# Fitting a helical minibinder to a Thiotrichales hydrogenase

The site on this Thiotrichales hydrogenase posed a problem of mixed chemistry. Its helices presented leucine, isoleucine and alanine beside acidic residues, while nearby loops carried aromatic and basic side chains. A binder had to cover the nonpolar surface without leaving the charged groups stranded from water or a partner.

Target sequence: MEQKTLILGIGSPFADDQFGWFVTDKLAEIVKKNNIQDITVESADRPGLNLLTYLDNNYDRIILVDAVYAKVAPGTEFYFKAKDILSFGGFLSSHSVGVAPSLALADAIGMDISNVEFYGVEGQKIFEKDEILSDIVRDAIESMSKKIINNLNL

Starting sequence of the 88-residue minibinder: QEAVRRLFRPRLRTLLPGMDEEEREAALETADEFVDKFFEIEEKHNAATDEEEMDETGEEAVELARRFRREMKRVKRRYRRRRRRRRR

The predicted pose of the binder on its target:
């Protein structure tokens, strides 16, 4: 049976909250150009608890990409597996309330979340409503994309 | 919200197979209430305009998630004890 991977960019159209979408746009181009059939790349507009619908689609691997607000230096990059996400729930909740609580909820009702990984970047422009990434978060798109490519052995 | 409820109810029924109809429906209603609260907090968090509001709604979501997990553990333990007593 084919292994199936979902890469899901989480975000919104505003400022550094676009980060996940920019990363998945870049990865989608790579997946298409190389005719990779076992990787699906999608973007979601702050799905929150609706994240559970993605978890219920029989992916062997789910990679989430989002901006975070952990009150550390902007541009700091994070990587967590599902076990670590549940342990650091408060850490991830500040910018993407739906990720850690949603995974906790899924776990509590018996859904398998062991296939979930999270890649994050600390945002700088949090409350601005323009569509412009900060320079430091924009510069992280390439770095994050390469990390995900290496993790997938592409 | 309805897609999320469709995921919840069958899975909760699987976790609680020996519970009588009234107990099971009460547990499902409790879960529905948690789902409603999660969506409310998410809406407030996504609409936050300053750091204080974002921090407060984020903390509410974490606490609600912790409460839900504790409640599900309590329900699961109560059911196992009751089922074992019936076998004796």
């Amino acid at each position: 049976m084919e292994q199936k991977t979902l890469i899901l960019g989480i975000g919104s159209p505003f400022a550094d909250d676009q980060f996940g979408w920019f990363v998945t746009d870049k990865l989608a181009e790579i997946v298409k150009k190389n005719n990779i059939q076992d990787i699906t790349v999608e973007s979601a507009d702050r799905p929150g608890l609706n994240l559970l619908t993605y978890l219920d689609n029989n992916y062997d691997r789910i990679i989430l990409v989002d901006a975070v607000y952990a009150k550390v230096a902007p541009g700091t990059e994070f990587y967590f597996k599902a076990k670590d996400i549940l342990s650091f729930g408060g850490f991830l909740s500040s910018h993407s309330v739906g990720v850690a609580p949603s995974l906790a909820l899924a776990d509590a009702i018996g859904m398998d979340i062991s296939n979930v990984e999270f890649y994050g970047v600390e945002g700088q422009k949090i409350f601005e409503k323009d569509e412009i990434l900060s320079d430091i978060v924009r510069d992280a798109i390439e770095s994050m994309s390469k990390k995900i490519i290496n993790n997938l052995n592409l | 919200q309805e897609a999320v409820r469709r995921l919840f109810r069958p899975r909760l029924r699987t976790l609680l197979p020996g519970m009588d109809e009234e107990e099971r429906e009460a547990a499902l209603e409790t879960a529905d209430e948690f789902v409603d609260k999660f969506f409310e907090i998410e809406e407030k968090h996504n609409a936050a305009t300053d750091e204080e509001e974002m921090d407060e709604t984020g903390e509410e979501a974490v606490e609600l998630a912790r409460r839900f997990r504790r409640e599900m553990k309590r329900v699961k333990r109560r059911y196992r004890r009751r089922r074992r007593r019936r076998r004796r």

All structures and binding outcomes described here were computational predictions, and none was measured.

In the starting model, binder helices 1 and 2 covered target L49, L52, L105 and I109. Binder helix 3 ran from target Y69, K71 and F127 past P101 to A108. Each design was built on and compared with the baseline, meaning the best design up to that point, and only favored designs were carried forward.

## The charged margins and target I109

E51R+D55E was neither favored nor disfavored by the calculation. In helix 3, binder E51 had formed a hydrogen bond to target Y69 and a salt bridge with target K71. Arginine gave up both but lay against target K71 and F127. Binder E55 preserved the other salt bridge to K71, suggesting that one acidic partner was enough for this lysine.

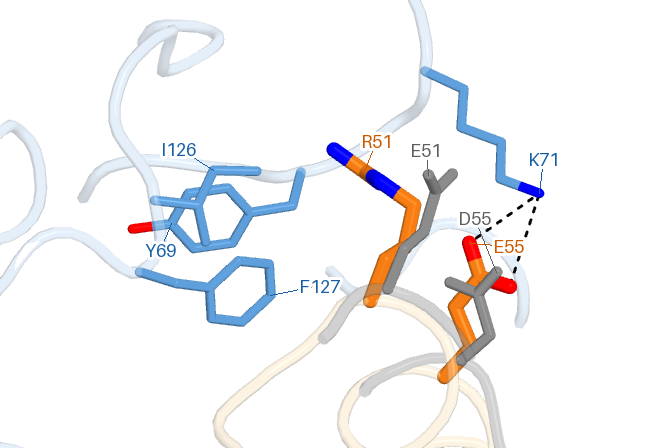
Binder E51R+D55E, with old side chains in gray, new ones in orange, and target Y69, K71, I126 and F127 in blue. In every panel, a dashed line is a polar contact in that particular model; a bond that most other predictions lack is treated as absent in the text.

The calculation disfavored A3S+R11D, both in helix 1. Binder position 3 only grazed target T53 as either residue. Binder R11, however, had paired with target D56 and rested on I109 and M111, and aspartate kept only the I109 contact. Replacing a long cation with a short anion near a target carboxylate was the likelier cause.

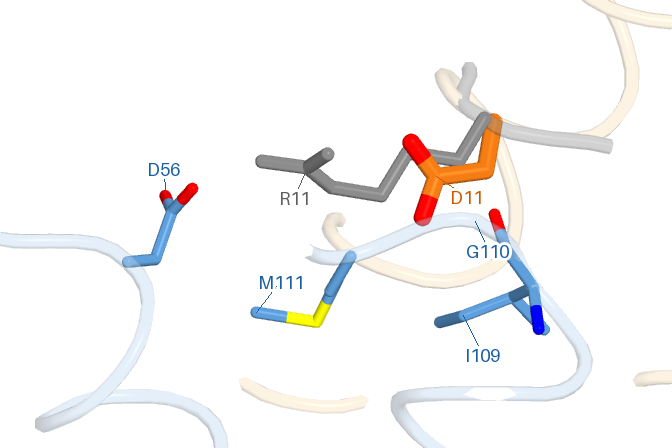
Binder R11D with target D56, I109, G110 and M111.

L15K+A48V was computed to be unfavorable. Binder L15 in helix 1 had packed against target I109, whereas lysine merely skimmed target D107 through G110. Binder loop position 48 stayed at the fringe of target F127, so the lost nonpolar cover over I109 offered the simpler explanation.

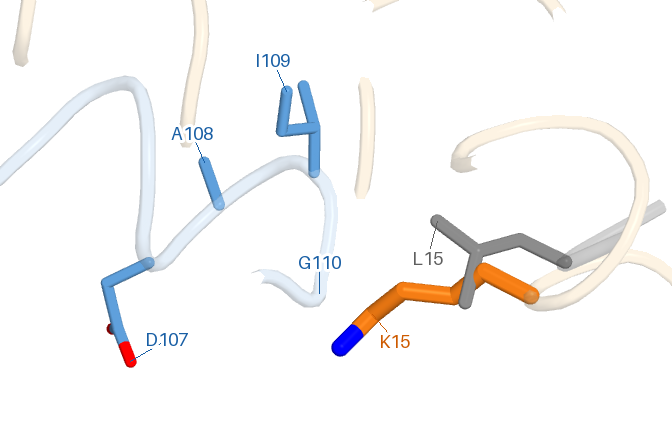
Binder L15K with target D107, A108, I109 and G110.

## The helical face of the target

A61F+M72Q, in helix 3, was strongly disfavored. Binder A61 had touched target V97, and the much larger phenylalanine met P101 instead. Binder Q72 exchanged methionine's packing on target A108 for a hydrogen bond to its backbone. In helix 2, binder F39 and H45 lost target N50 and V97, respectively. The ring may have shifted the helices, although neither mutation was tested alone.

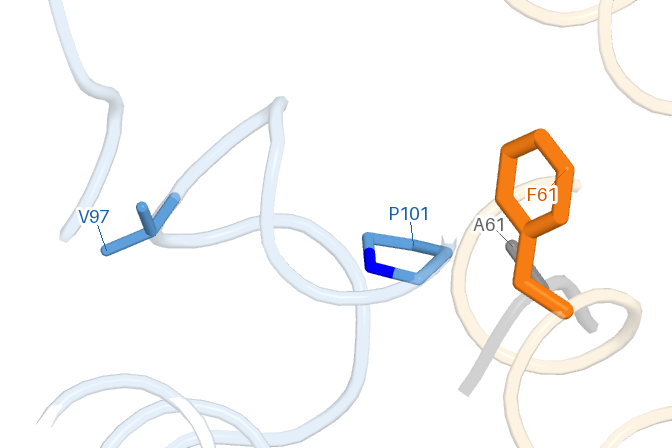
Binder A61F with target V97 and P101.

F8V+V35I left the computed outcome essentially unchanged. In helix 1, binder V8 kept target L105 and I109 but no longer reached L52, while binder I35 in helix 2 stayed on target L49. Small losses elsewhere may have been offset by gains, including a hydrogen bond from binder K76 to the target A108 backbone.

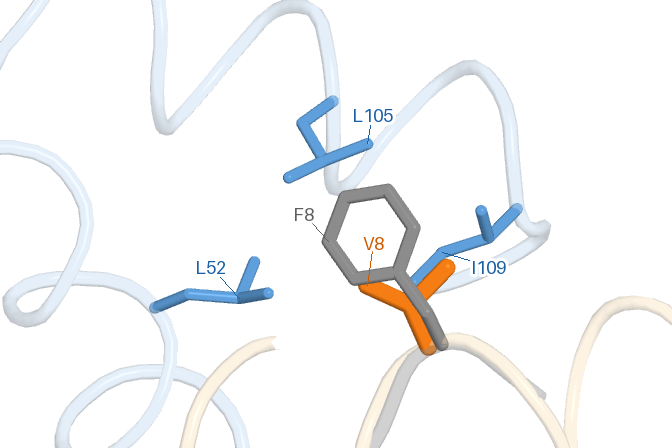
Binder F8V with target L52, L105 and I109.

L7I+R69Q was favored by the calculation and became the baseline. Binder I7 in helix 1 retained leucine's contacts with target L52, T53 and D56 and added M111. In helix 3, binder R69 had packed against target A104 and formed a salt bridge with D107, whereas glutamine only brushed A104 and A108. Isoleucine's different branching may have suited the nonpolar surface better, but the gain could not be assigned to either mutation.

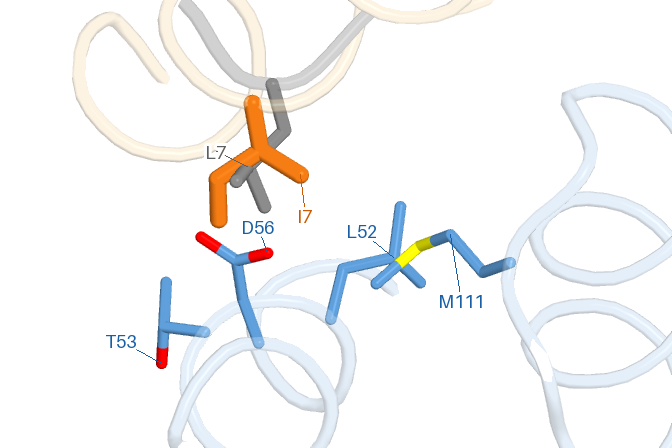
Binder L7I with target L52, T53, D56 and M111.

## The target loops and the rim of the site

M54R+V62D, in helix 3, was computed to be unfavorable. Binder M54 had lain against target Y69, I126 and F127. Arginine lost I126 and hydrogen-bonded to the target H95 backbone. Binder D62, replacing a scarcely engaged valine, touched target S93 and hydrogen-bonded to S94. These bonds may not have repaid the cost of taking charged groups out of water.

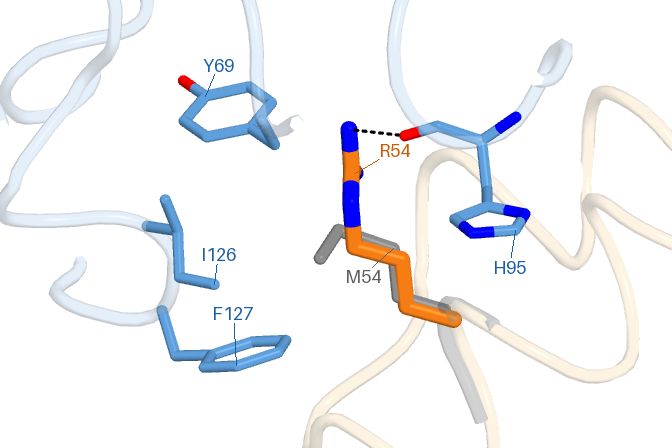
Binder M54R with target Y69, H95, I126 and F127.

M54R+G58S was also disfavored. Binder R54 again kept target Y69 and F127 without I126. One turn along the helix, binder S58 made glancing contact with target S93 and V97, where glycine had had no steady partner. Suspicion fell on the arginine common to both designs, although it was never isolated.

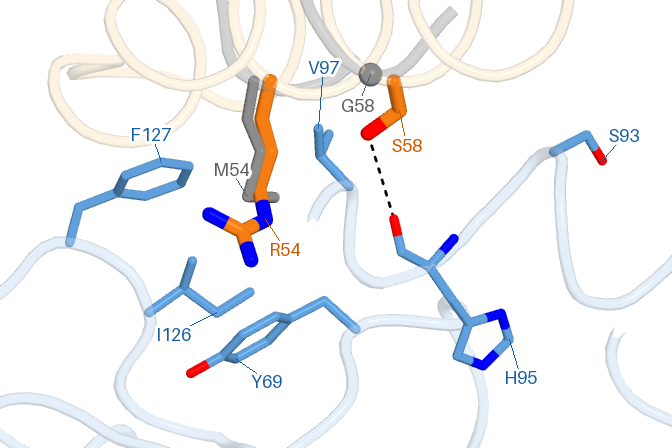
Binder M54R+G58S with target Y69, S93, H95, V97, I126 and F127.

For E51D+M54G, the computed result was unfavorable. The shorter binder D51 still touched target Y69 but lost its hydrogen bond there, along with the K71 salt bridge and F127 packing. Binder G54 hardly reached target F127. Glycine removed nonpolar surface and may also have loosened the helix, and new contacts elsewhere did not compensate.

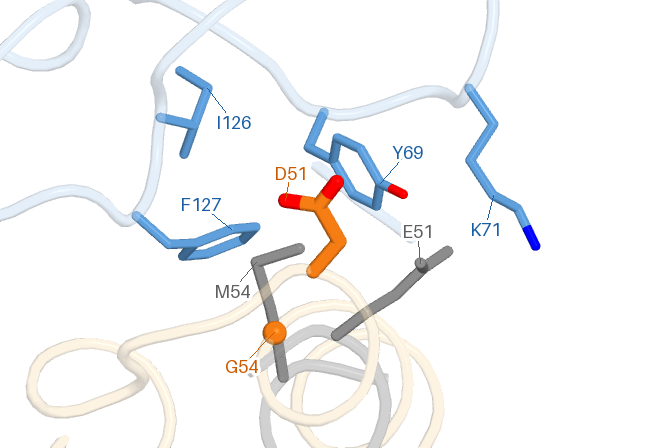
Binder E51D+M54G with target Y69, K71, I126 and F127.

L15V+N46H was disfavored by the calculation. Binder H46 in helix 2 lay against target R46, as asparagine had. Binder V15 lost leucine's packing on target I109 and only grazed I109 and G110. Together with the lysine variant, this suggested that position 15 needed reach as well as nonpolar character.

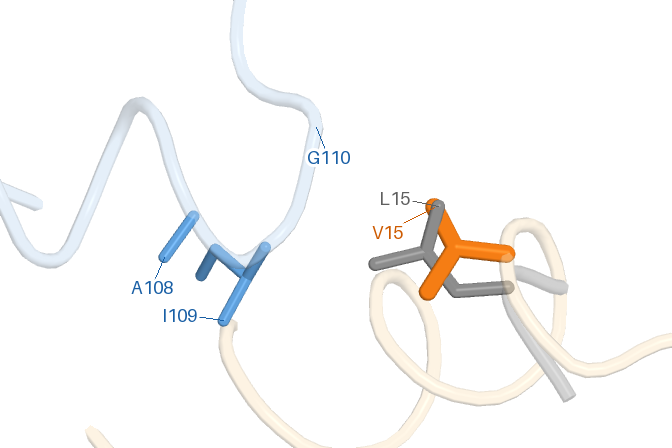
Binder L15V with target A108, I109 and G110.

D55T+V62Q came out as unfavorable in the calculation. Binder D55 had paired with target K71 and touched H95, but threonine made only faint contact with target S94. Binder Q62 gained packing against target G89, G90 and S93. The lost charge pair plausibly outweighed that gain, though a polar residue at position 62 might have carried its own cost.

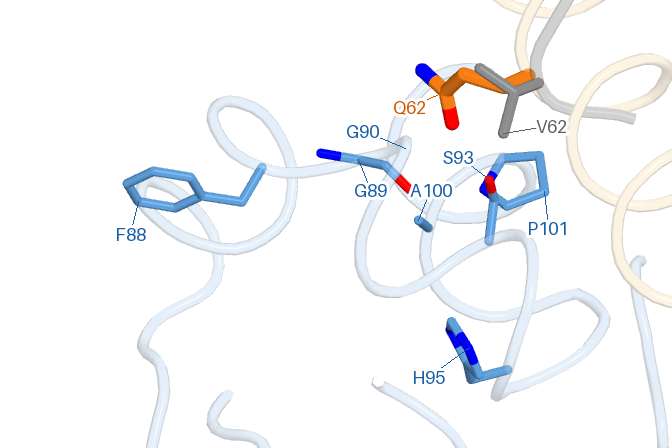
Binder V62Q with nearby target residues, including G89, G90, S93 and P101.

## The surface around target L49, P101 and I109

F8V+V75A was computed to be favorable and joined L7I+R69Q in the baseline. Binder V8 kept target I109 but gave up L52 and L105, and binder position 75 in helix 3 had no steady target contact before or after. Elsewhere, binder L15 gained target G110, binder M72 and K76 engaged target A108 through packing and a backbone hydrogen bond, and binder L12 lost target I109. Smaller side chains may have let the helices settle differently. F8V had been neutral alongside V35I on an earlier baseline, so it could not take the credit alone.

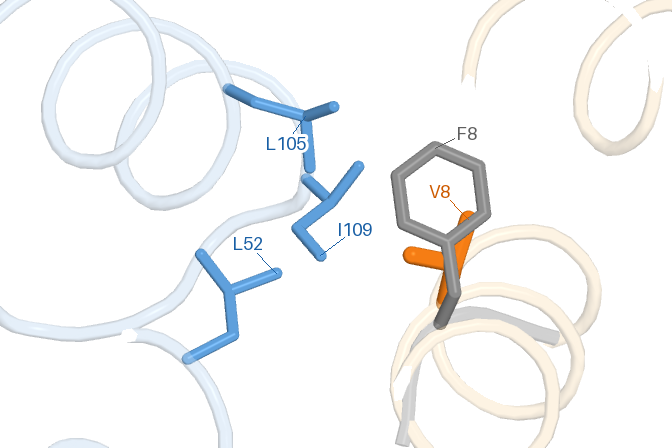
Binder F8V with target L52, L105 and I109.

The calculation strongly disfavored V4Y+A61Y. Binder V4 in helix 1 had rested on target L49 and N50, but tyrosine found no steady contact. Binder Y61 still touched target P101, as alanine had. Binder V35 and F38 also lost target L49, suggesting that one or both rings had disturbed the nonpolar cluster around that leucine.

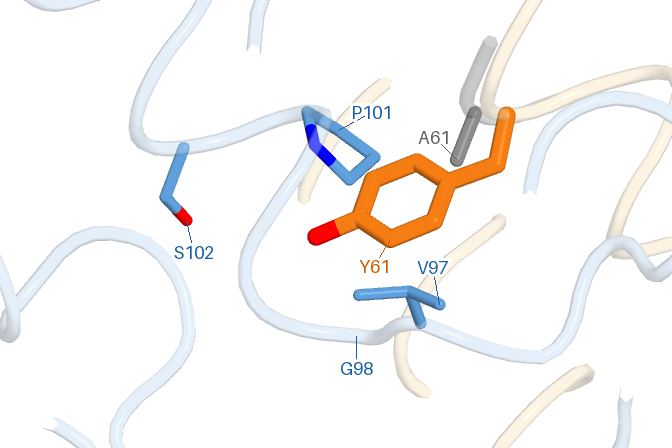
Binder A61Y with target V97, G98, P101 and S102.

A65Y+Q69R, in helix 3, was computed to be highly unfavorable. Binder A65 had sat against target P101, whereas tyrosine met A104. The restored binder R69 only brushed target D107, without its original salt bridge. Binder F38, F68 and M72 lost target L105, I109 and A108, respectively, as might be expected if the ring had wedged the surfaces apart.

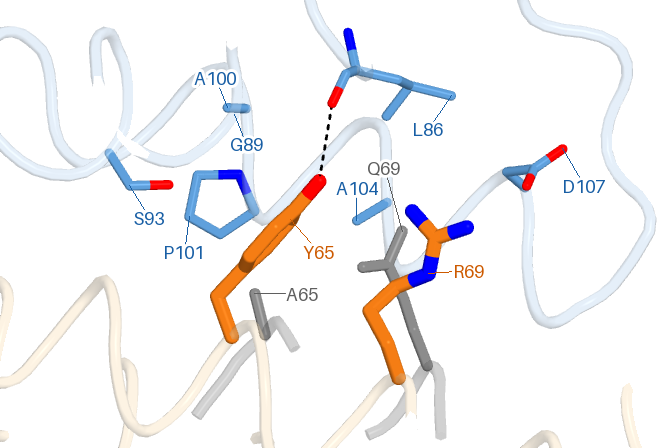
Binder A65Y+Q69R with nearby target residues, including P101, A104 and D107.

V4H+A65F was likewise disfavored by a wide margin. Binder H4 lost valine's contacts with target L49 and N50, and binder F65 traded target P101 for L86 and A104. Binder F38 and F39 lost target L105 and N50, although other contacts appeared. Each position had now accommodated two different rings poorly, always alongside a second mutation, which pointed to limited space.

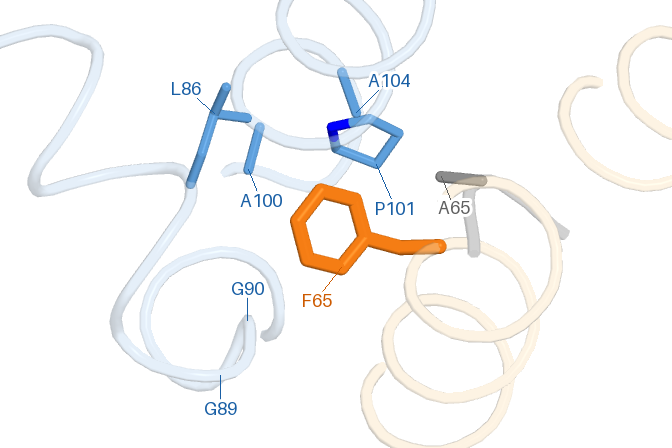
Binder A65F with nearby target residues, including L86, P101 and A104.

## The patch around target K71 and F127

E51S+M54F made no appreciable difference to the calculation. Binder S51 lost the salt bridge to target K71, kept F127 and hydrogen-bonded to Y69. Binder F54 exchanged methionine's contact with target I126 for Y69 and H95 while retaining F127. Aromatic packing seemed an adequate substitute, so loss of I126 alone was unlikely to explain the M54R results.

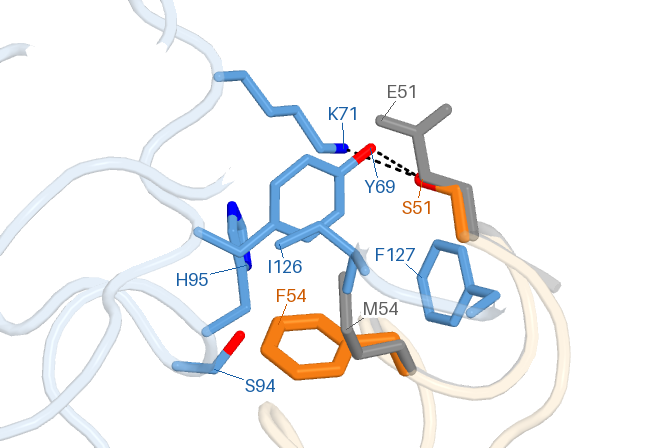
Binder E51S+M54F with target Y69, K71, S94, H95, I126 and F127.

D50S+M54F was also computed to be about level with the baseline. Binder loop position 50 remained marginal to target F127, and binder F54 again lay against target Y69 and F127 without I126. Binder L15 lost target G110, and binder K76 lost its bond to target A108. Phenylalanine appeared tolerated, with no evident advantage.

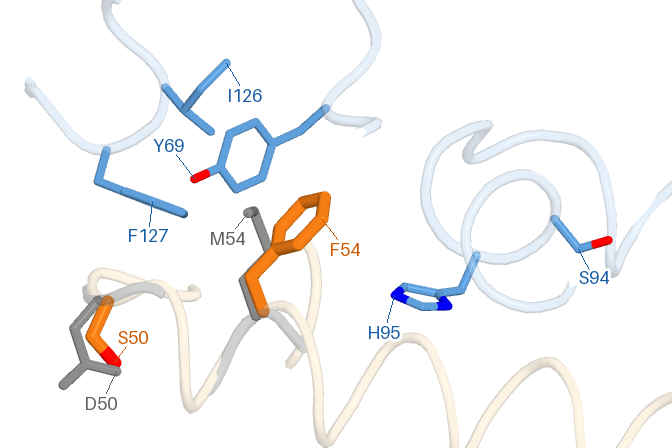
Binder D50S+M54F with target Y69, S94, H95, I126 and F127.

D55S+Q69N was strongly disfavored by the calculation. Binder S55 lost the salt bridge with target K71, while binder N69, like glutamine, scarcely touched target A104 and A108. Binder V35, F38 and A65 also lost target L49, L105 and P101, respectively. As with D55T, removal of the acid was a plausible cause, though the local contacts did not explain these distant losses.

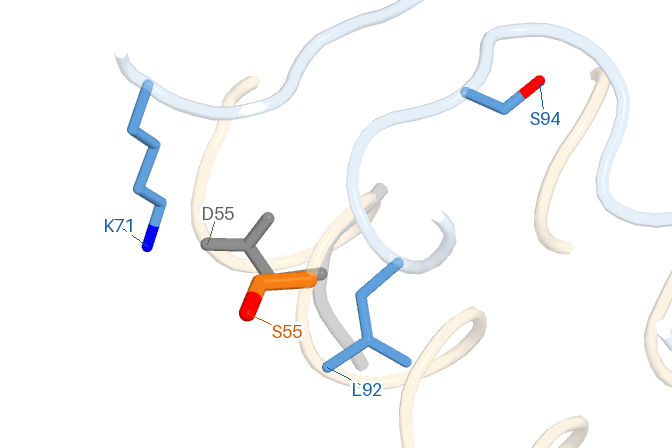
Binder D55S with target K71, L92 and S94.

## The interface as a whole

The best design overall carried L7I+F8V+R69Q+V75A. The calculation strongly favored it over the starting design, and its interface was predicted with confidence.

Final sequence: QEAVRRIVRPRLRTLLPGMDEEEREAALETADEFVDKFFEIEEKHNAATDEEEMDETGEEAVELARRFQREMKRAKRRYRRRRRRRRR

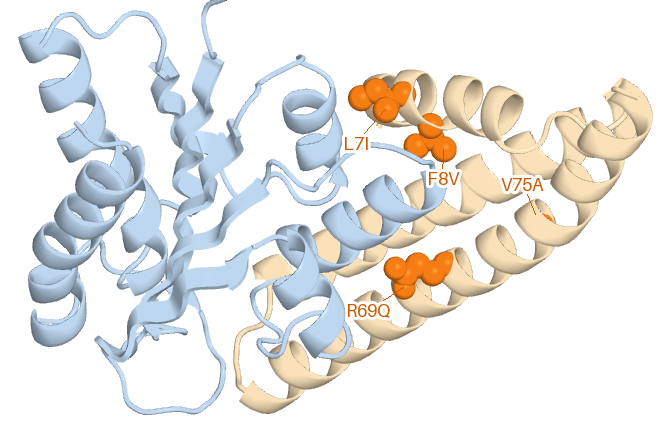
The final complex, with the target in pale blue, the binder in pale orange, and side chains that differ from the start as orange spheres.

The predictions favored a closely fitted nonpolar face. Binder V4, V35, F38 and F39 surrounded target L49, and binder I7 spanned target L52 to M111. Binder V8, L15 and F68 covered target I109, with binder M72 and K76 on the adjacent A108. Alanines at binder positions 61 and 65 suited the close approach to target P101, and position 54 accepted a large nonpolar residue, methionine or phenylalanine, against target F127.

At the margins, the predictions favored a long cation at binder position 11 for target D56 and an acid at position 55 for target K71. The salt bridges from binder positions 51 and 69 appeared dispensable. To the extent that paired mutations could show it, the binder changes to avoid were rings at positions 4, 61 and 65, a shorter or charged residue at 15, arginine or glycine at 54, charge reversal at 11, and loss of the acid at 55.